# A nanobody against LppE, swap by swap

The starting design is a nanobody modelled with all three binding loops (CDR1, CDR2 and CDR3) and part of its framework resting on the mycobacterial lipoprotein LppE.

Target sequence: MEARTIKVLINGSDTGHHLVDCTQVRWLWTLKTLKDDPGITAQLETGGDVVAKLVQINNLGGFTGTFGQDVTGAAQASLRNGTFTIVGTAVGWYDDKPGERSSARFEIITAC

Starting nanobody: EVQLVESGGGLVQAGGSLRLSCVASGIDLELAVVAWYRQPPGNERDWVATIGIGTTAIADSVKGRFTVSRDNAKNTLYLQMNSLEPEDTATYYCWDYIFEIWGQGTLVTVSS

Co-folded model of the target and the binder:
């Protein structure tokens, strides 16, 4: 994984090259693309098991939506050899049907 | 308990402006995907606009006249309606994609 990059797949399709800003406050990590739109923000905790807390997707793969732990969607996270992986589903809309509630699968991979 | 409460409706002359509010309870707006719909008298609900975290979508019929915004500190979503026409007369609802709940609606009447 190239440094300071983040790979984001929406429904299995690569959304292109993204630069990432990773920050950590105690056990909470925030992984954020340098651009907000299109872009993502992800949060996860590392104080015990690696747990996905939040994924916000803005206009990637034509999709805008959110995963929130215990609120909407589902996700699993891991940290292996310095690489974060978050896989799950988010709820939102697609550009061609913005009035229709939809979901998307996402994969987020970064070594920060 | 999750709740959406619309307000700001009323009687306005054609060409006027009105701002509707949707106050969310039990929902963290940083996770919210919320749509505005309207139901003209005797008709079905029509999609008006959707607001996510960093991206919005507006129906073609109101593009350029209506805008959406949020104030996370007040946990409130807004629909700004300008250049109102009699055909905009409807009960306006907000709808949350996460919990799939509707507000009670607020009536907007535009007189010619």
């Amino acid at each position: 994984m190239e440094a300071r990059t983040i790979k984001v797949l929406i429904n299995g399709s690569d959304t292109g090259h993204h630069l990432v800003d990773c920050t950590q406050v105690r056990w909470l990590w925030t992984l954020k693309t340098l651009k907000d739109d299109p872009g993502i923000t992800a949060q996860l905790e590392t104080g015990g098991d690696v747990v996905a807390k939040l994924v916000q997707i803005n206009n990637l793969g034509g999709f805008t939506g959110t995963f929130g732990q215990d609120v909407t969607g589902a996700a699993q996270a891991s940290l292996r050899n310095g690489t974060f992986t978050i896989v799950g589903t988010a709820v939102g809309w697609y550009d061609d049907k913005p009035g229709e509630r939809s979901s998307a699968r996402f994969e987020i991979i970064t070594a920060c | 308990e999750v709740q959406l409460v619309e307000s700001g409706g009323g009687l306005v002359q054609a060409g006027g402006s009105l701002r509707l509010s949707c106050v969310a309870s039990g929902i963290d707006l940083e996770l919210a995907v919320v749509a505005w719909y309207r139901q003209p008298p005797g008709n079905e609900r029509d999609w008006v606009a959707t607001i996510g975290i960093g991206t919005t979508a507006i129906a073609d019929s109101v593009k350029g006249r209506f805008t959406v915004s949020r104030d996370n500190a007040k946990n409130t979503l807004y629909l700004q309606m300008n250049s109102l026409e009699p055909e905009d007369t409807a009960t306006y609802y907000c709808w949350d994609y996460i919990f799939e709940i509707w507000g009670q609606g607020t009536l907007v009447t535009v007189s010619s």

Residues are numbered sequentially along each chain, not by an antibody scheme. Structures and outcomes alike are computed rather than measured: each change in binding reflects how a model judges the predicted interface.

A target loop spanning G92 to R101 meets the binder's V33, T50 and A57, its framework residues Y37 and W47, and much of CDR3. Alongside it, CDR1 and CDR2 cover the target strands carrying Q56, N58, T64 and T66, while binder I98 reaches the target loop at V71 and T72. Every swap is made in the binder, on the best design so far.

## CDR2 position 54 and the CDR3 loop

Q: What happens when G54T puts threonine into CDR2?

A: The mutant underperforms the starting design in silico. The backbone of G54 hydrogen-bonds to target N58, whereas the threonine mutant has no reliably predicted binding position. A side chain might disturb that backbone arrangement in this design, but there are no new contacts to establish a cause. Glycine stays.

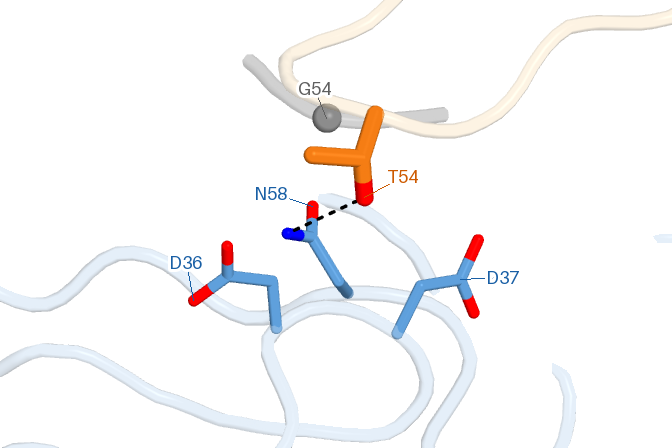
G54T beside target D36, D37 and N58, with the old side chain in gray, the new one in orange and target residues in blue. In every panel, a dashed line is a polar contact in that particular model; the text goes by what most predictions agree on, which may be fewer bonds.

Q: How does I98R, which adds a positive charge to CDR3, fare?

A: It underperforms in silico and is dropped. I98 lies against target V71 and T72, and with arginine the model cannot place the nanobody with confidence. Those small, methyl-bearing target side chains plausibly suit a compact hydrocarbon better than a long, charged group.

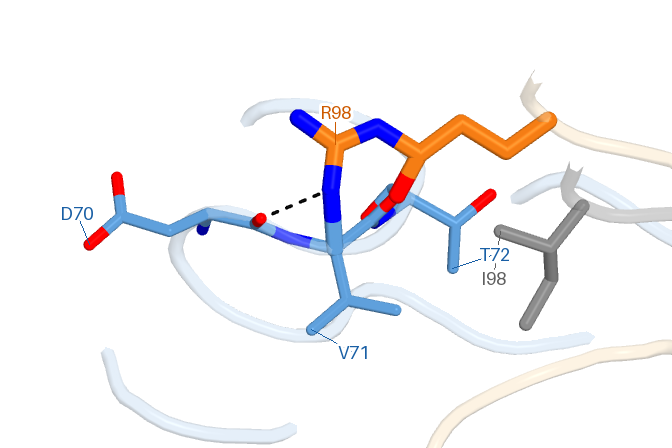
I98R with target D70, V71 and T72.

Q: Next door in CDR3, what does Y97I do?

A: In silico, this mutant underperforms the start, so tyrosine remains. Y97 contacts target G92, E100 and R101, hydrogen-bonds to the backbone of target P98, and uses its own backbone to bond with R101. The mutant's pose is uncertain. Isoleucine, shorter and branched close to the backbone, may be poorly shaped to reach along this loop.

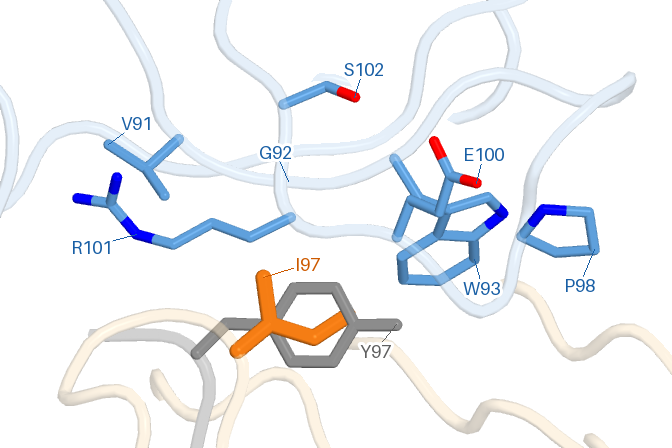
Y97I among target V91, G92, W93, P98, E100, R101 and S102.

## The flanks of CDR2 and the CDR1 loop

Q: What follows from T56M, a longer, nonpolar side chain in CDR2?

A: The swap underperforms in silico and is not kept. T56 only grazes target W93, yet methionine leaves the complex without a dependable pose. So slight a contact does not explain the result.

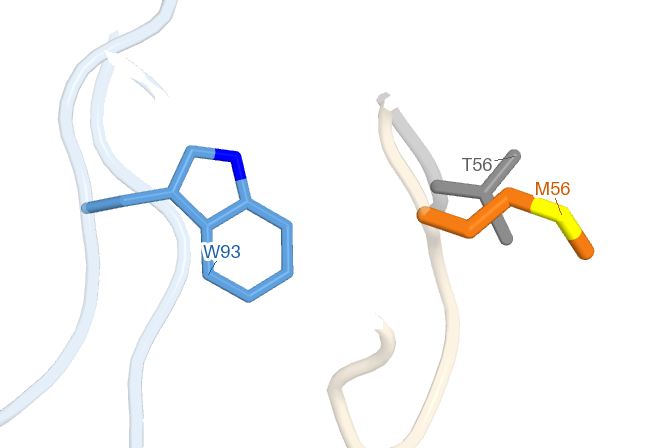
T56M next to target W93.

Q: And what of leucine at the same position, T56L?

A: This mutant underperforms the start by a wide margin in silico. Again a light touch on target W93 gives way to an uncertain placement. Since both larger, nonpolar replacements lose ground, threonine may matter for the shape or surface polarity of CDR2 itself. It is retained.

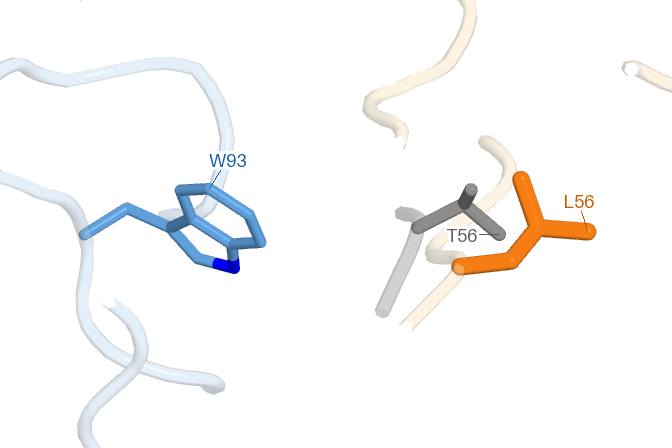
T56L next to target W93.

Q: How does the design respond to T50R at the base of CDR2?

A: It underperforms heavily in silico, and T50 stays. Threonine sits against target W93 and hydrogen-bonds to the backbone of target P98. No trustworthy pose emerges with arginine, which is probably too long for a spot where a small side chain supplies both packing and a polar bond.

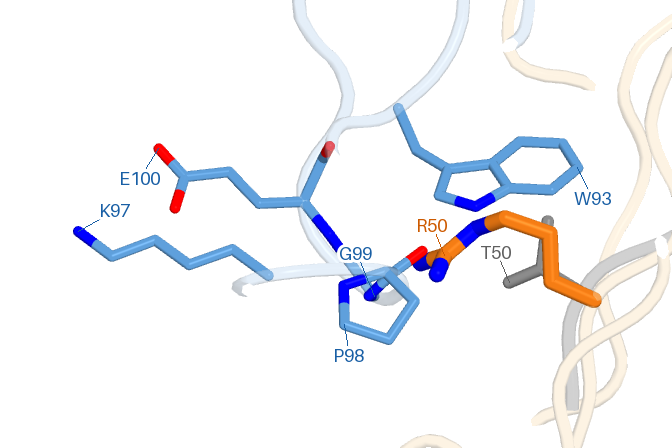
T50R laid onto the earlier design's pose, with target W93, K97, P98, G99 and E100.

Q: What is the effect of L31W, a large aromatic ring in CDR1?

A: Tryptophan underperforms leucine in silico and is set aside. Binder L31 nestles among target L54, T66, G68 and V71, a patch with plenty of nonpolar surface. The mutant cannot be placed reliably, which may mean that the patch accepts a modest hydrophobic group more readily than a broad, rigid one.

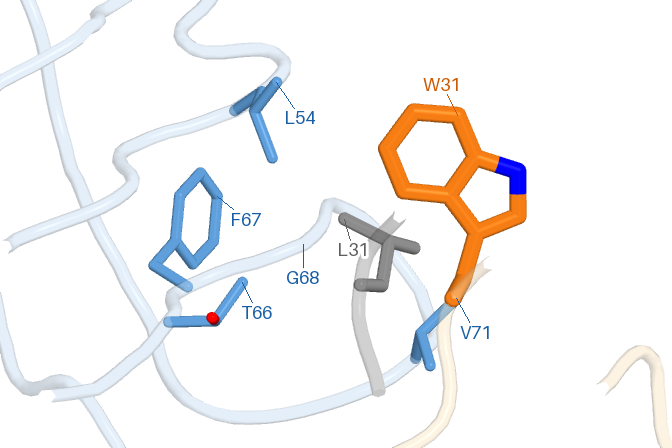
L31W with target L54, T66, F67, G68 and V71.

Q: What comes of G52S in CDR2?

A: The mutant underperforms in silico, leaving the start as the best design so far. G52 only brushes target W93, and the serine version has no convincing pose. Glycine may provide clearance or a backbone bend that the loop needs, though its contact alone does not show this.

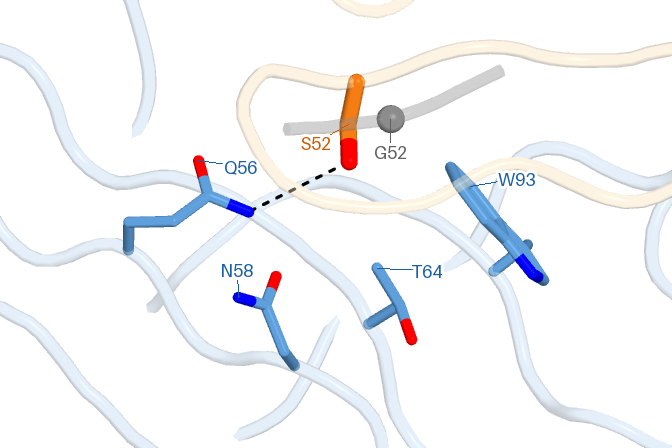
G52S with target Q56, N58, T64 and W93.

Q: In CDR1, E30F trades an acid for an aromatic ring. What is the outcome?

A: It outperforms the start in silico and becomes the best design so far. The backbone of E30 hydrogen-bonds to target Q56, while F30 hardly meets that residue, so the contacts do not account for the gain. Removing a charge or shifting the conformation of CDR1 could contribute.

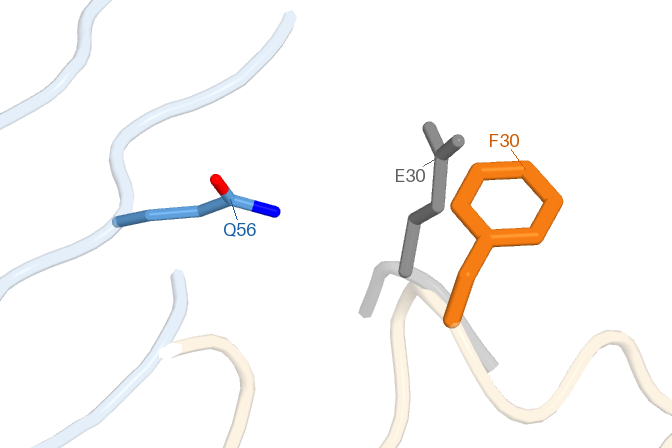
E30F beside target Q56.

## CDR2 and CDR1 over the target strands

Q: With F30 in place, how does I53D in CDR2 compare?

A: It runs about level with the best design so far in silico and is not adopted. Aspartate rests on target Q56 as isoleucine does, while binder T55 loses its packing against target W93. The contact with polar Q56 apparently does not require a hydrophobic partner.

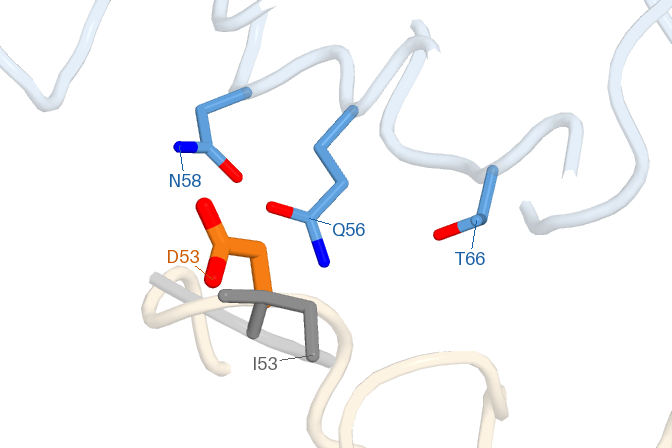
I53D with target Q56, N58 and T66.

Q: What does G54V do to CDR2 in the design carrying F30?

A: The mutant outperforms that design in silico and is carried forward. Here G54 only skims target D37 and N58, whereas valine packs against target D36 and N58. The added contact seems to outweigh binder L31 losing touch with target L54.

Size alone cannot be the reason, because similarly shaped threonine loses ground at this position. The difference may lie in valine's methyl replacing a hydroxyl, or in the presence of F30, which the threonine mutant lacks.

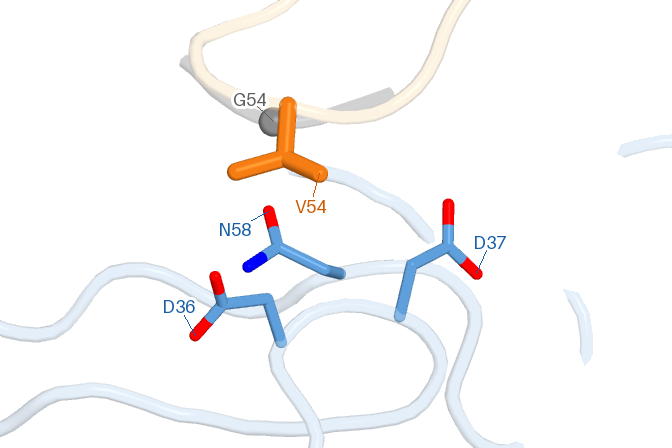
G54V with target D36, D37 and N58.

Q: How does I53D fare now that its neighbor is V54?

A: Once more it roughly matches the best design so far in silico, and isoleucine stays. D53 keeps the contact with target Q56 and adds a hydrogen bond to target N58. That bond may only repay the cost of drawing a charged group out of water.

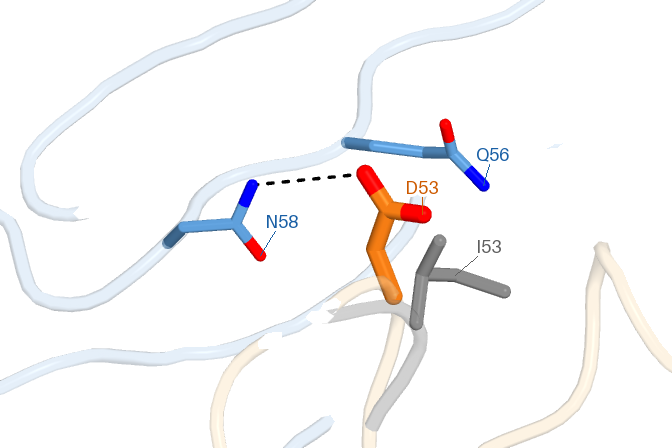
I53D beside target Q56 and N58.

Q: What happens when A32L enlarges a CDR1 side chain?

A: The swap underperforms in silico and is discarded. A32 makes glancing contact with target T66, and leucine finds no consistent partner on the target. Its extra bulk may unsettle CDR1 while adding nothing to the interface.

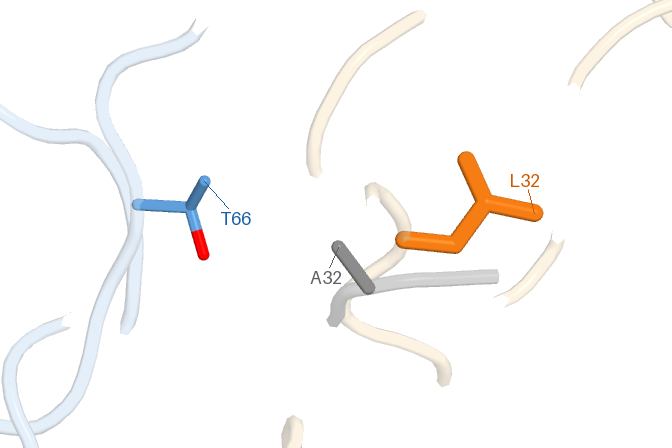
A32L near target T66.

## CDR3 against the target loops

Q: On the design with F30 and V54, what does Y97M do in CDR3?

A: It outperforms that design by a large margin in silico and is kept. Tyrosine's hydrogen bond to the backbone of target P98 disappears. Methionine, however, preserves the packing against target G92 and R101 and the backbone bond to R101, and it also reaches target W93 and E100. Binder I98 gains its own backbone hydrogen bond to R101.

A flexible, unbranched chain may follow this loop better than a rigid ring or branched isoleucine, letting the CDR3 backbone settle. The comparison with isoleucine is indirect, since that swap is made on the starting design.

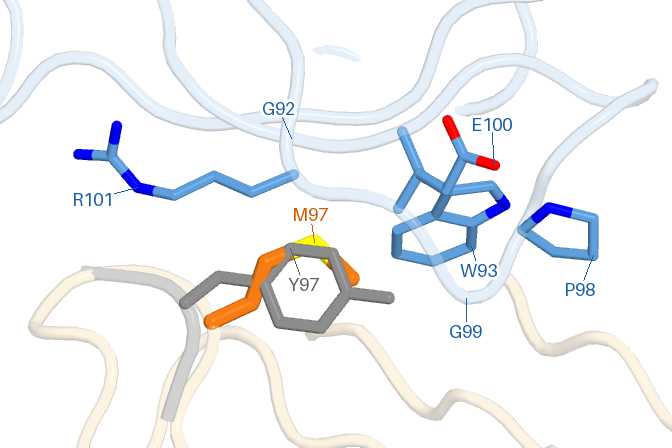
Y97M among target G92, W93, P98, G99, E100 and R101.

Q: With M97 included, how does F99W in CDR3 turn out?

A: In silico it underperforms the best design so far, so phenylalanine remains. Either ring leans on target V71, and the mutant even gains a salt bridge between binder E100 and target R101. The contacts leave the loss unexplained, although the larger ring finds no additional partner.

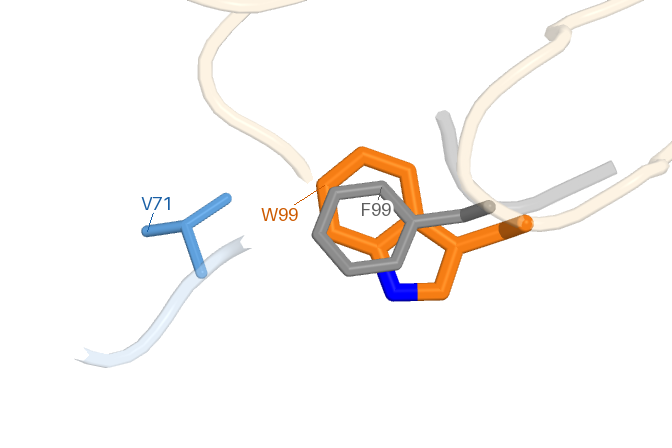
F99W beside target V71.

Q: What results from I98H, a polar ring in CDR3?

A: The mutant underperforms sharply in silico and is rejected. I98 packs against target T72 and V91 and bonds through its backbone to target R101. Histidine contacts and hydrogen-bonds to T72 but gives up the other two partners.

Elsewhere, binder V54 parts from target D36, binder M97 from target E100 and binder F99 from target V71, while binder W95 gains contact with target R101. Together with the arginine result, this suggests that a nonpolar side chain at position 98 helps seat the wider interface.

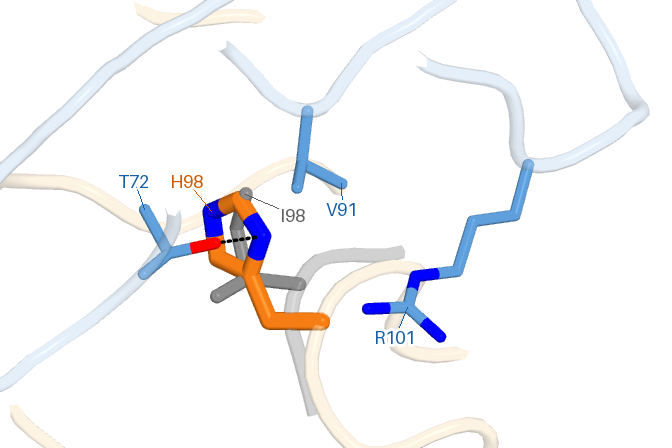
I98H with target T72, V91 and R101.

## The whole interface

The best design overall carries E30F, G54V and Y97M. It far outperforms the start in silico, and its interface is predicted with confidence.

Final nanobody: EVQLVESGGGLVQAGGSLRLSCVASGIDLFLAVVAWYRQPPGNERDWVATIGIVTTAIADSVKGRFTVSRDNAKNTLYLQMNSLEPEDTATYYCWDMIFEIWGQGTLVTVSS

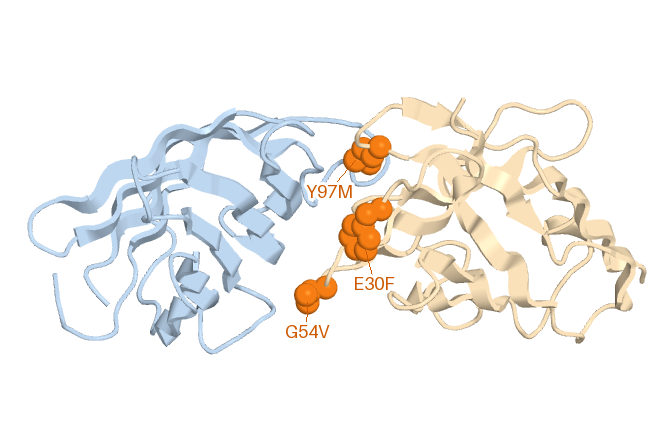
The final complex, with the target in pale blue, the binder in pale orange and the side chains from E30F, G54V and Y97M as orange spheres.

The predictions favor a binder that grips the target's G92 to R101 loop. In CDR3, that means flexible methionine at 97 and nonpolar isoleucine at 98, both with backbone bonds to target R101, and phenylalanine at 99 against target V71. Binder V33, Y37, W47, T50, A57 and E100 complete the hold on the loop, though of these only T50 is tested.

In CDR2, the predictions favor valine at 54 against target D36, D37 and N58, at least alongside F30 in CDR1, whose benefit has no clear contact behind it. Binder T55 hydrogen-bonds to target D37, and position 53 accepts either isoleucine or aspartate. Near target W93, the small binder residues T50, G52 and T56 are preferred to every replacement tried.

The swaps to avoid, by these predictions, add bulk at binder positions 31, 32, 50, 52, 56 or 99, put a charged or polar group at 98, or introduce threonine at 54 or isoleucine at 97. Close fit appears to count for more here than an extra hydrogen bond or salt bridge, neither of which guarantees better predicted binding.